# Mutations in an antibody Fv against a DUF1330 protein

The target was a bacterial DUF1330 domain-containing protein: MAKGYWIANNNIFDMDGLLRYRDANREVMTKYGAVFLVMHGQQRIQEGSSRAKQIVVEFPSYRDAVDYHDSIEYQNAAKMRRAISEGALVIVEGYDGPQGMHL

Starting Fv, numbered sequentially along each chain: VH: QVQLQQSGPRLVRPSQTLSLTCAISGDSVSREFIPWSWIRQSPSRGLEWLGRTLLIGSWNNDYAVSVKSRITVNPDTSRNQFTLQLNSVTPEDTALYYCARLPVSGVSDPDQKKDYWGQGTLVTVSS VL: QSALTQPASVSGSPGQSITISCTGTSSDVGNLKYVNWYQQHPDKAPKVLLYEVSKRASGVSSRFSGSKSGNTASLTISGLQAEDQADYHCSSYVRNNQYVFGGGTKLTVL

Computed backbone of the complex, before any changes:
């Protein structure tokens, strides 16, 4: 079964607010099997423009990634995030096909 | 037990760079989500937050607007320290300098609500 | 000028109650949601007394309490004791990752 992913990019205006958001979100992420693969790591912009912070979170399935987003617990935490940042969040299904062959 | 030990010169000439070091024991400068700050105190301005370094995936530094053009705060993970560099000092930078781990507001972790301060370093900027 | 205004000094007699104010002076301070109070004795570093307006740090006497109304946070010390003679500083977040301290209040116990 393919994994589910949150892919996000943000500009953060209040780093203490980010700490509060992370704190509020911690238990709920564990409940839904969420694993950070990328969390604000060092980045190098190669083409085009991007926001300053990148996030990739992996979930056991696409359904789990959507259910977490739609949970009341996350929606309460999301108010905190939206107050202190701007950005995009996309929920996407993982790819289980052959590696190195796309076309 | 967390302890912060400061070191650095106590006399700096005008136009030079003030450099102070804060050594940490009982905690790690590279612990995620923990801000490490520099604060100074003078009779005329009281306590004044200068800046901090914070690891969240990568290092994030925030500086007070009043010194932003002259300040750098650097973590040193190999020595478990963080430093203050303040360029182009004037006599108005004469103050008692502290490093600190300040409380983080609105989080549930009781450890993050504690504060720890260095012993203070009185730095005089004079000819 | 500091975005947080405190009285320069306050005095009281043992057993009395006193209040120290901390007033936001710009829109960047907001509604003082995360005000901290620090106590500083002579020749010592500050130490957190209250955080998040009214929560006491570990080991802090219930004689110390905090509140806020509008743009003003207040530290109240009841049953004033000689050892309460110290400087008291408020602090708050200001927008764009800025932190400010109030000017400080010297408490004298008469």
């Amino acid at each position: 079964m393919a994994k589910g992913y949150w892919i996000a990019n943000n500009n953060i205006f209040d780093m203490d607010g980010l700490l509060r958001y992370r704190d509020a979100n911690r238990e709920v992420m564990t409940k839904y099997g969420a694993v950070f693969l990328v969390m604000h790591g060092q980045q190098r912009i190669q083409e085009g423009s991007s926001r300053a912070k990148q996030i990739v979170v992996e979930f056991p399935s696409y359904r789990d990634a959507v259910d977490y987003h739609d949970s009341i617990e996350y929606q309460n935490a999301a108010k905190m995030r939206r107050a202190i940042s701007e950005g995009a969040l996309v929920i996407v299904e993982g790819y289980d096909g052959p590696q190195g062959m796309h076309l | 037990q967390v302890q912060l030990q400061q070191s650095g010169p106590r006399l700096v000439r005008p136009s030079q760079t003030l450099s102070l070091t804060c050594a940490i024991s009982g905690d790690s400068v590279s612990r995620e989500f923990i801000p490490w700050s520099w604060i100074r105190q003078s009779p005329s301005r009281g306590l004044e937050w200068l800046g901090r370094t914070l690891l969240i995936g990568s290092w994030n530094n925030d500086y007070a607007v009043s010194v932003k053009s002259r300040i750098t705060v650097n973590p040193d993970t190999s020595r478990n320290q963080f430093t203050l560099q303040l360029n182009s000092v004037t006599p108005e930078d004469t103050a008692l300098y502290y490093c600190a781990r300040l409380p983080v507001s609105g989080v549930s972790d009781p450890d993050q609500k504690k504060d720890y301060w260095g012993q203070g370093t009185l730095v005089t900027v004079s000819s | 000028q500091s975005a947080l205004t405190q009285p320069a000094s306050v005095s009281g007699s043992p057993g009395q109650s006193i209040t120290i104010s901390c007033t936001g002076t710009s829109s960047d301070v907001g509604n003082l949601k995360y005000v901290n109070w620090y106590q500083q004795h002579p020749d010592k570093a500050p130490k957190v007394l209250l955080y998040e307006v009214s929560k006491r740090a570990s080991g802090v006497s219930s004689r110390f309490s905090g509140s806020k109304s509008g743009n003003t946070a207040s530290l109240t010390i009841s049953g004033l004791q000689a050892e309460d003679q110290a400087d008291y500083h408020c602090s708050s977040y200001v927008r764009n990752n800025q932190y400010v301290f109030g000017g400080g209040t010297k408490l004298t116990v008469l």

Every structure and every effect on binding described here was computed, and none was measured.

1. Heavy-chain Q112L lowered computed binding. Neither side chain at this CDR-H3 position held a steady contact with the target. Elsewhere, heavy-chain I56 lost its packing against target L18 and L19, while heavy-chain L54 reached target M15, so the cost was probably indirect. The starting design remained the template.

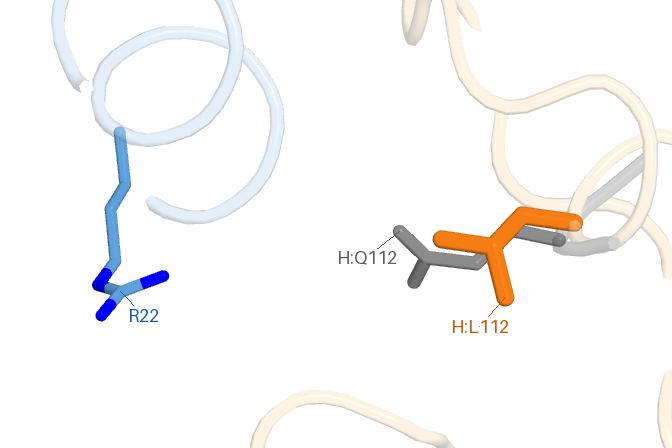
Heavy-chain Q112L and target R22, with the old side chain in gray, the new one in orange and the target in blue. In every panel, a dashed line is a polar contact in that particular model; a bond that most other predictions lack is treated as absent in the text.

2. Heavy-chain V107S was expected to reduce affinity greatly. In CDR-H3, valine had rested against R20 and D23 on a target helix. Serine only grazed D23, and neighboring heavy-chain S108 lost a hydrogen bond to that residue. The small polar side chain probably offered too little surface to seat the loop.

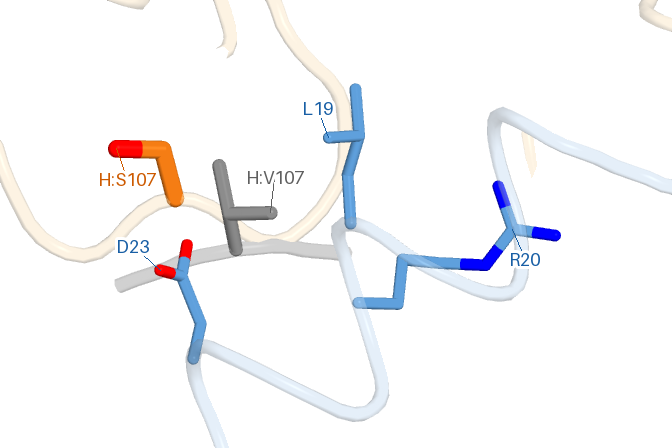
Heavy-chain V107S with target L19, R20 and D23.

3. With heavy-chain P35L and light-chain Y93F, computed binding went down. The CDR-H1 leucine, like proline, only brushed the target, and the CDR-L3 phenylalanine kept tyrosine's packing against target D14. Despite new contacts elsewhere, heavy-chain F33 came away from target M39 and heavy-chain I56 from target L19. Neither mutation could be blamed individually.

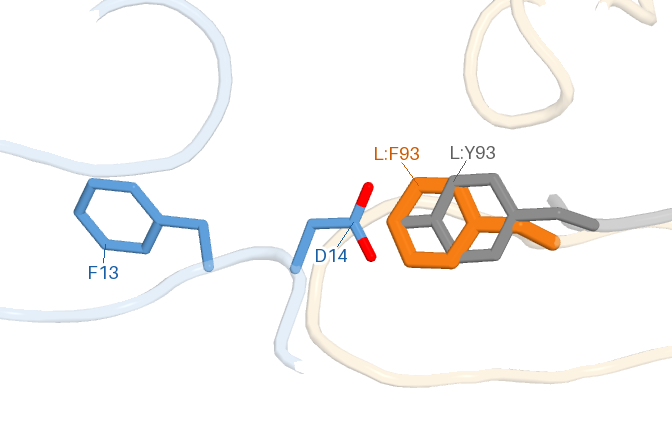
Light-chain Y93F with target F13 and D14.

4. Heavy-chain Q112Y sent computed binding sharply down. Glutamine had made no lasting target contact, and the tyrosine variant could not be placed reliably on the target, so contacts did not explain the loss.

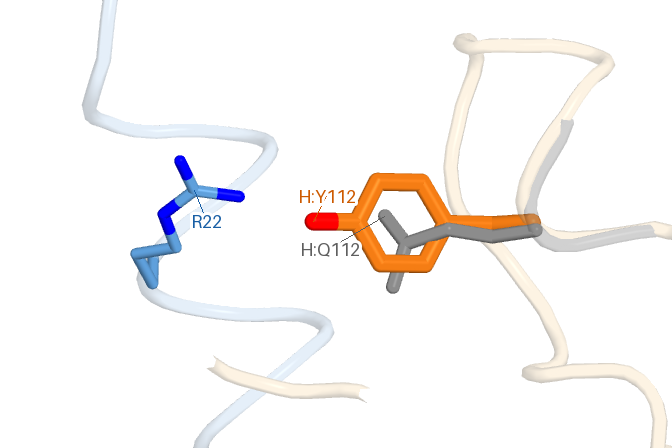
Heavy-chain Q112Y, laid onto the template's pose, with target R22.

5. Heavy-chain F33Y and R52T together were expected to reduce affinity severely. In the template, F33 of CDR-H1 lay against target L19, R22 and M39, and R52 of CDR-H2 formed a salt bridge with target D16. The variant's binding mode was uncertain. Adding a hydroxyl at a largely hydrophobic contact, removing the positive charge, or both may have been responsible.

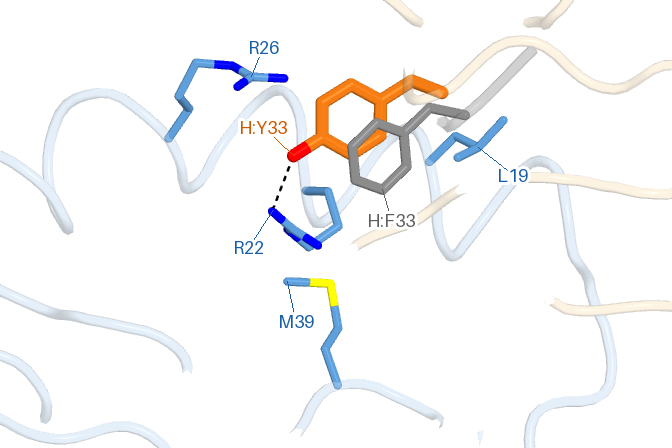
Heavy-chain F33Y with target L19, R22, R26 and M39.

6. Computed binding fell steeply with heavy-chain S105E and V107Y, both in CDR-H3. Serine had only skimmed target R20, whereas valine had packed against R20 and D23. No dependable model of the new complex emerged. Tyrosine may have been too bulky for valine's place, but its effect could not be separated from the glutamate's.

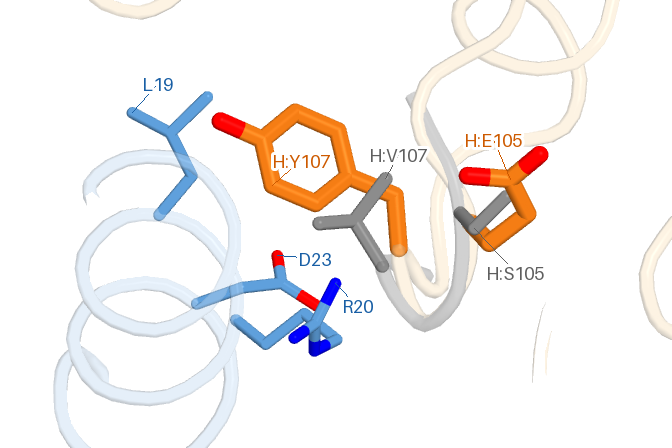
Heavy-chain V107Y and S105E with target L19, R20 and D23.

7. Heavy-chain S58M with light-chain N97E brought a large drop in computed binding. The CDR-H2 methionine kept the backbone-to-backbone hydrogen bond with target H40, but lost serine's side-chain bond to H40 and its packing against G41. The CDR-L3 glutamate gave up a hydrogen bond to the backbone of target F13 and sat near D14, where like charges probably repelled. Heavy-chain N60 also lost its hydrogen bond to target K53.

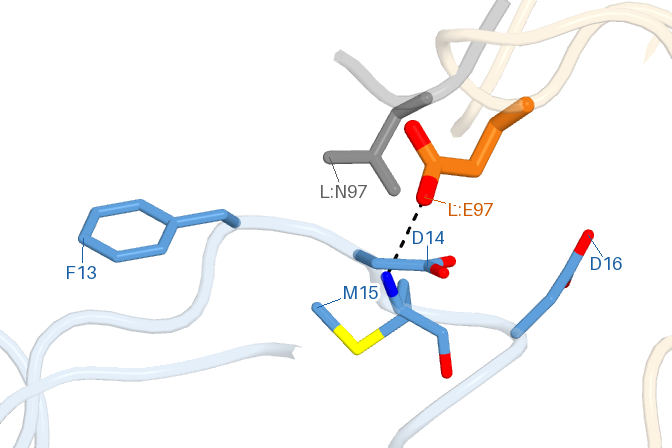
Light-chain N97E with target F13, D14, M15 and D16.

8. Heavy-chain G57A was expected to reduce affinity substantially. The CDR-H2 glycine had lightly touched target M39, H40 and G41. Alanine packed against H40, but heavy-chain S58 lost its backbone pairing with that residue, and heavy-chain I56 left target L18. Even a methyl group apparently disturbed the fit of this loop.

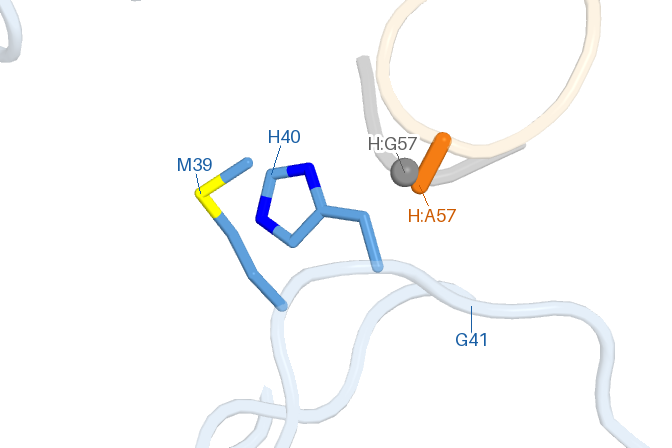
Heavy-chain G57A with target M39, H40 and G41.

9. After heavy-chain R52P, computed binding went far down. The salt bridge to target D16 disappeared, and proline made no steady contact in its place. Some packing was gained elsewhere, but heavy-chain S58 lost its backbone pairing with target H40 and heavy-chain N60 left target M15. Proline may have distorted CDR-H2 as well as removing the charge.

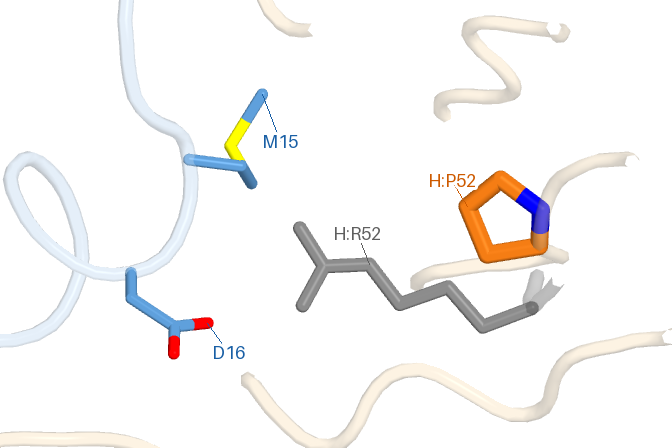
Heavy-chain R52P with target M15 and D16.

10. Heavy-chain R52L combined with light-chain N97Q was expected to reduce affinity. Leucine traded the salt bridge with target D16 for packing against M15. Glutamine kept neither asparagine's hydrogen bonds to the backbone of target F13 and M15 nor its packing. New contacts elsewhere, including heavy-chain P35 against target L19, seemingly did not make up for these losses.

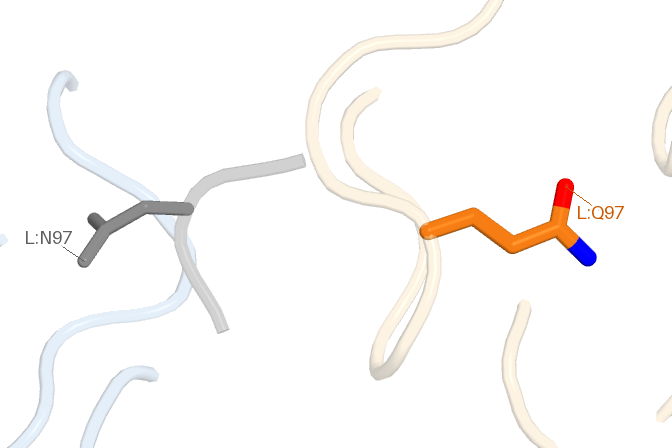
Light-chain N97Q, with the old binder laid onto the new pose and no target residue near enough to draw.

11. With heavy-chain I56F, computed binding went up. Isoleucine in CDR-H2 had contacted target L18, L19 and H40. Phenylalanine kept these and extended to M15, R22 and M39, while heavy-chain L54 also settled against target M15. The larger aromatic side chain probably filled this mostly hydrophobic patch between helix and strand more completely. This variant became the template.

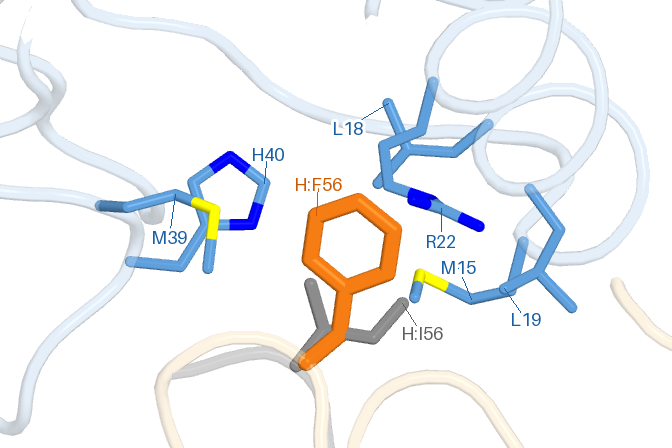
Heavy-chain I56F with target M15, L18, L19, R22, M39 and H40.

12. Heavy-chain F33S took computed binding down from the new template's level. Serine formed a hydrogen bond with target R22 but gave up the ring's packing against L19, R22 and M39. The polar contact appeared to be worth less than covering that surface.

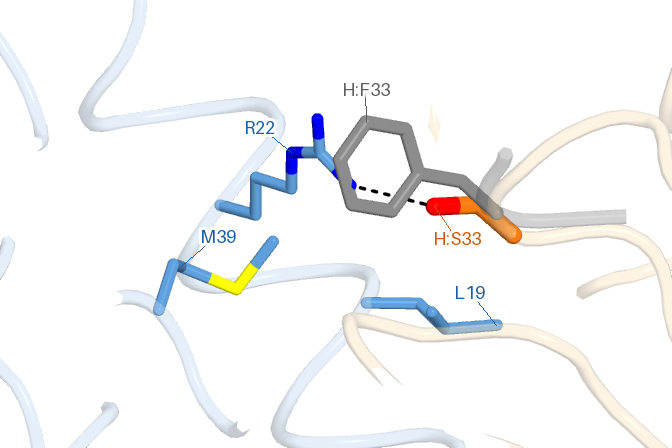
Heavy-chain F33S with target L19, R22 and M39.

13. Heavy-chain V107S, now on the template carrying F56, was expected to reduce affinity strongly. Valine's packing against target R20 and D23 vanished, and serine held no stable contact. Heavy-chain F33 also lost target M39, and heavy-chain F56 lost target R22. Together with round 2, this suggested that valine helped anchor CDR-H3 in either background.

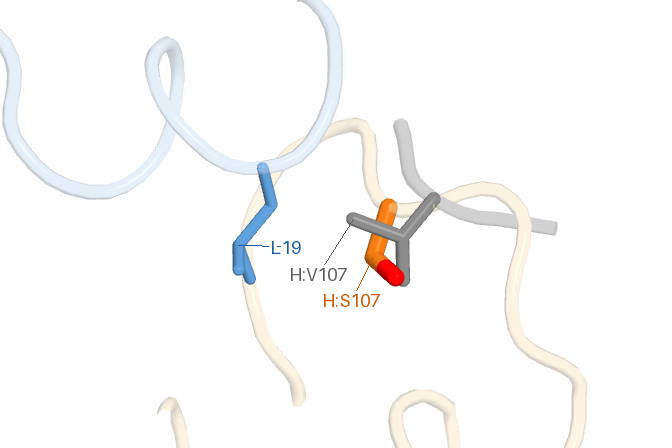
Heavy-chain V107S and target L19, with the old binder laid onto the new pose.

14. Heavy-chain F56L and light-chain Y34D lowered computed binding by a wide margin. The phenylalanine had spanned the patch around target L19 and M39, and the CDR-L1 tyrosine had leaned on target R20. Losing either ring could have mattered, but the modelled complex was too uncertain to show what replaced those contacts.

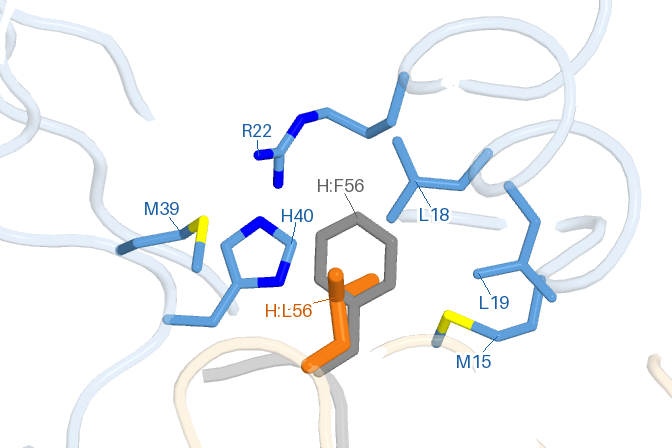
Heavy-chain F56L with target M15, L18, L19, R22, M39 and H40.

15. Heavy-chain S58D and light-chain Y93N were expected to enhance affinity. Aspartate kept the backbone pairing with target H40, though not serine's other contacts with H40 and G41. In this template the tyrosine had only grazed target D14 and D16, whereas asparagine packed against D16 and hydrogen-bonded to it. That bond may have contributed, but neither mutation was tested alone. Both were carried forward.

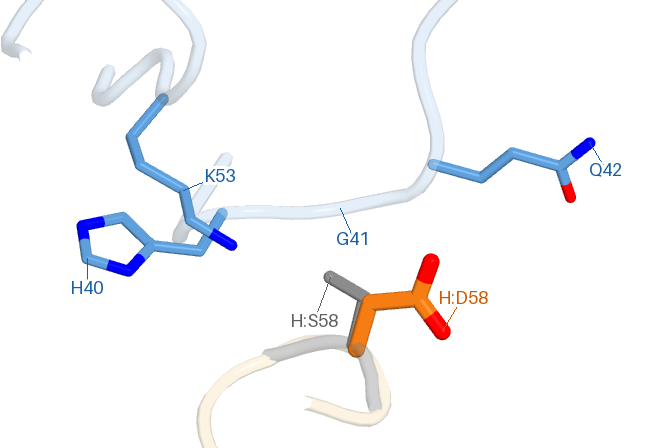
Heavy-chain S58D with target H40, G41, Q42 and K53.

The best design combined heavy-chain I56F and S58D with light-chain Y93N, and its computed binding was far above that of the starting Fv: VH: QVQLQQSGPRLVRPSQTLSLTCAISGDSVSREFIPWSWIRQSPSRGLEWLGRTLLFGDWNNDYAVSVKSRITVNPDTSRNQFTLQLNSVTPEDTALYYCARLPVSGVSDPDQKKDYWGQGTLVTVSS VL: QSALTQPASVSGSPGQSITISCTGTSSDVGNLKYVNWYQQHPDKAPKVLLYEVSKRASGVSSRFSGSKSGNTASLTISGLQAEDQADYHCSSNVRNNQYVFGGGTKLTVL

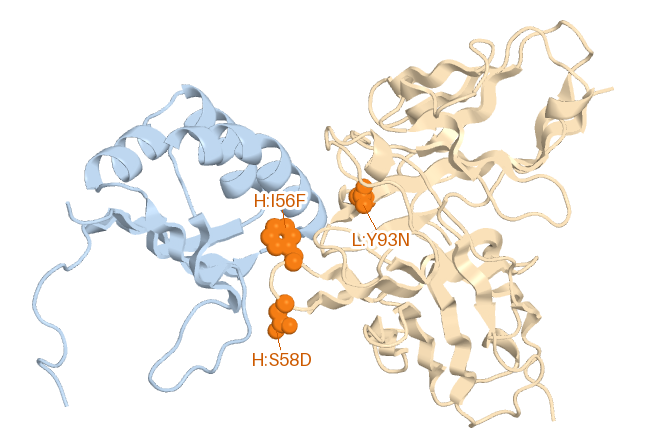
The final complex, with the target in pale blue, the binder in pale orange and the mutated side chains as orange spheres.

Overall, the predictions favored aromatic cover for the target's mostly hydrophobic patch of M15, L18, L19 and M39, supplied by phenylalanines at heavy-chain 33 and 56 with support from heavy-chain L54. Against target R20 and D23 they favored a compact nonpolar valine at heavy-chain 107, with light-chain Y34 also resting on R20.

Around the target's acidic D14 and D16, the preferred partners were a positive charge and short amides: heavy-chain R52 and light-chain N93 for D16, and light-chain N97 for the nearby target backbone. Beside target H40, the favored designs kept glycine at heavy-chain 57 and a backbone hydrogen bond from heavy-chain 58, whether serine or aspartate.

The predictions argued against serine at heavy-chain 33 or 107, proline at heavy-chain 52, added bulk at heavy-chain 57, and leucine or tyrosine at heavy-chain 112, even though that position made no steady contact. An acidic residue at light-chain 97, close to target D14, also looked unfavorable, although it was tried only alongside another mutation.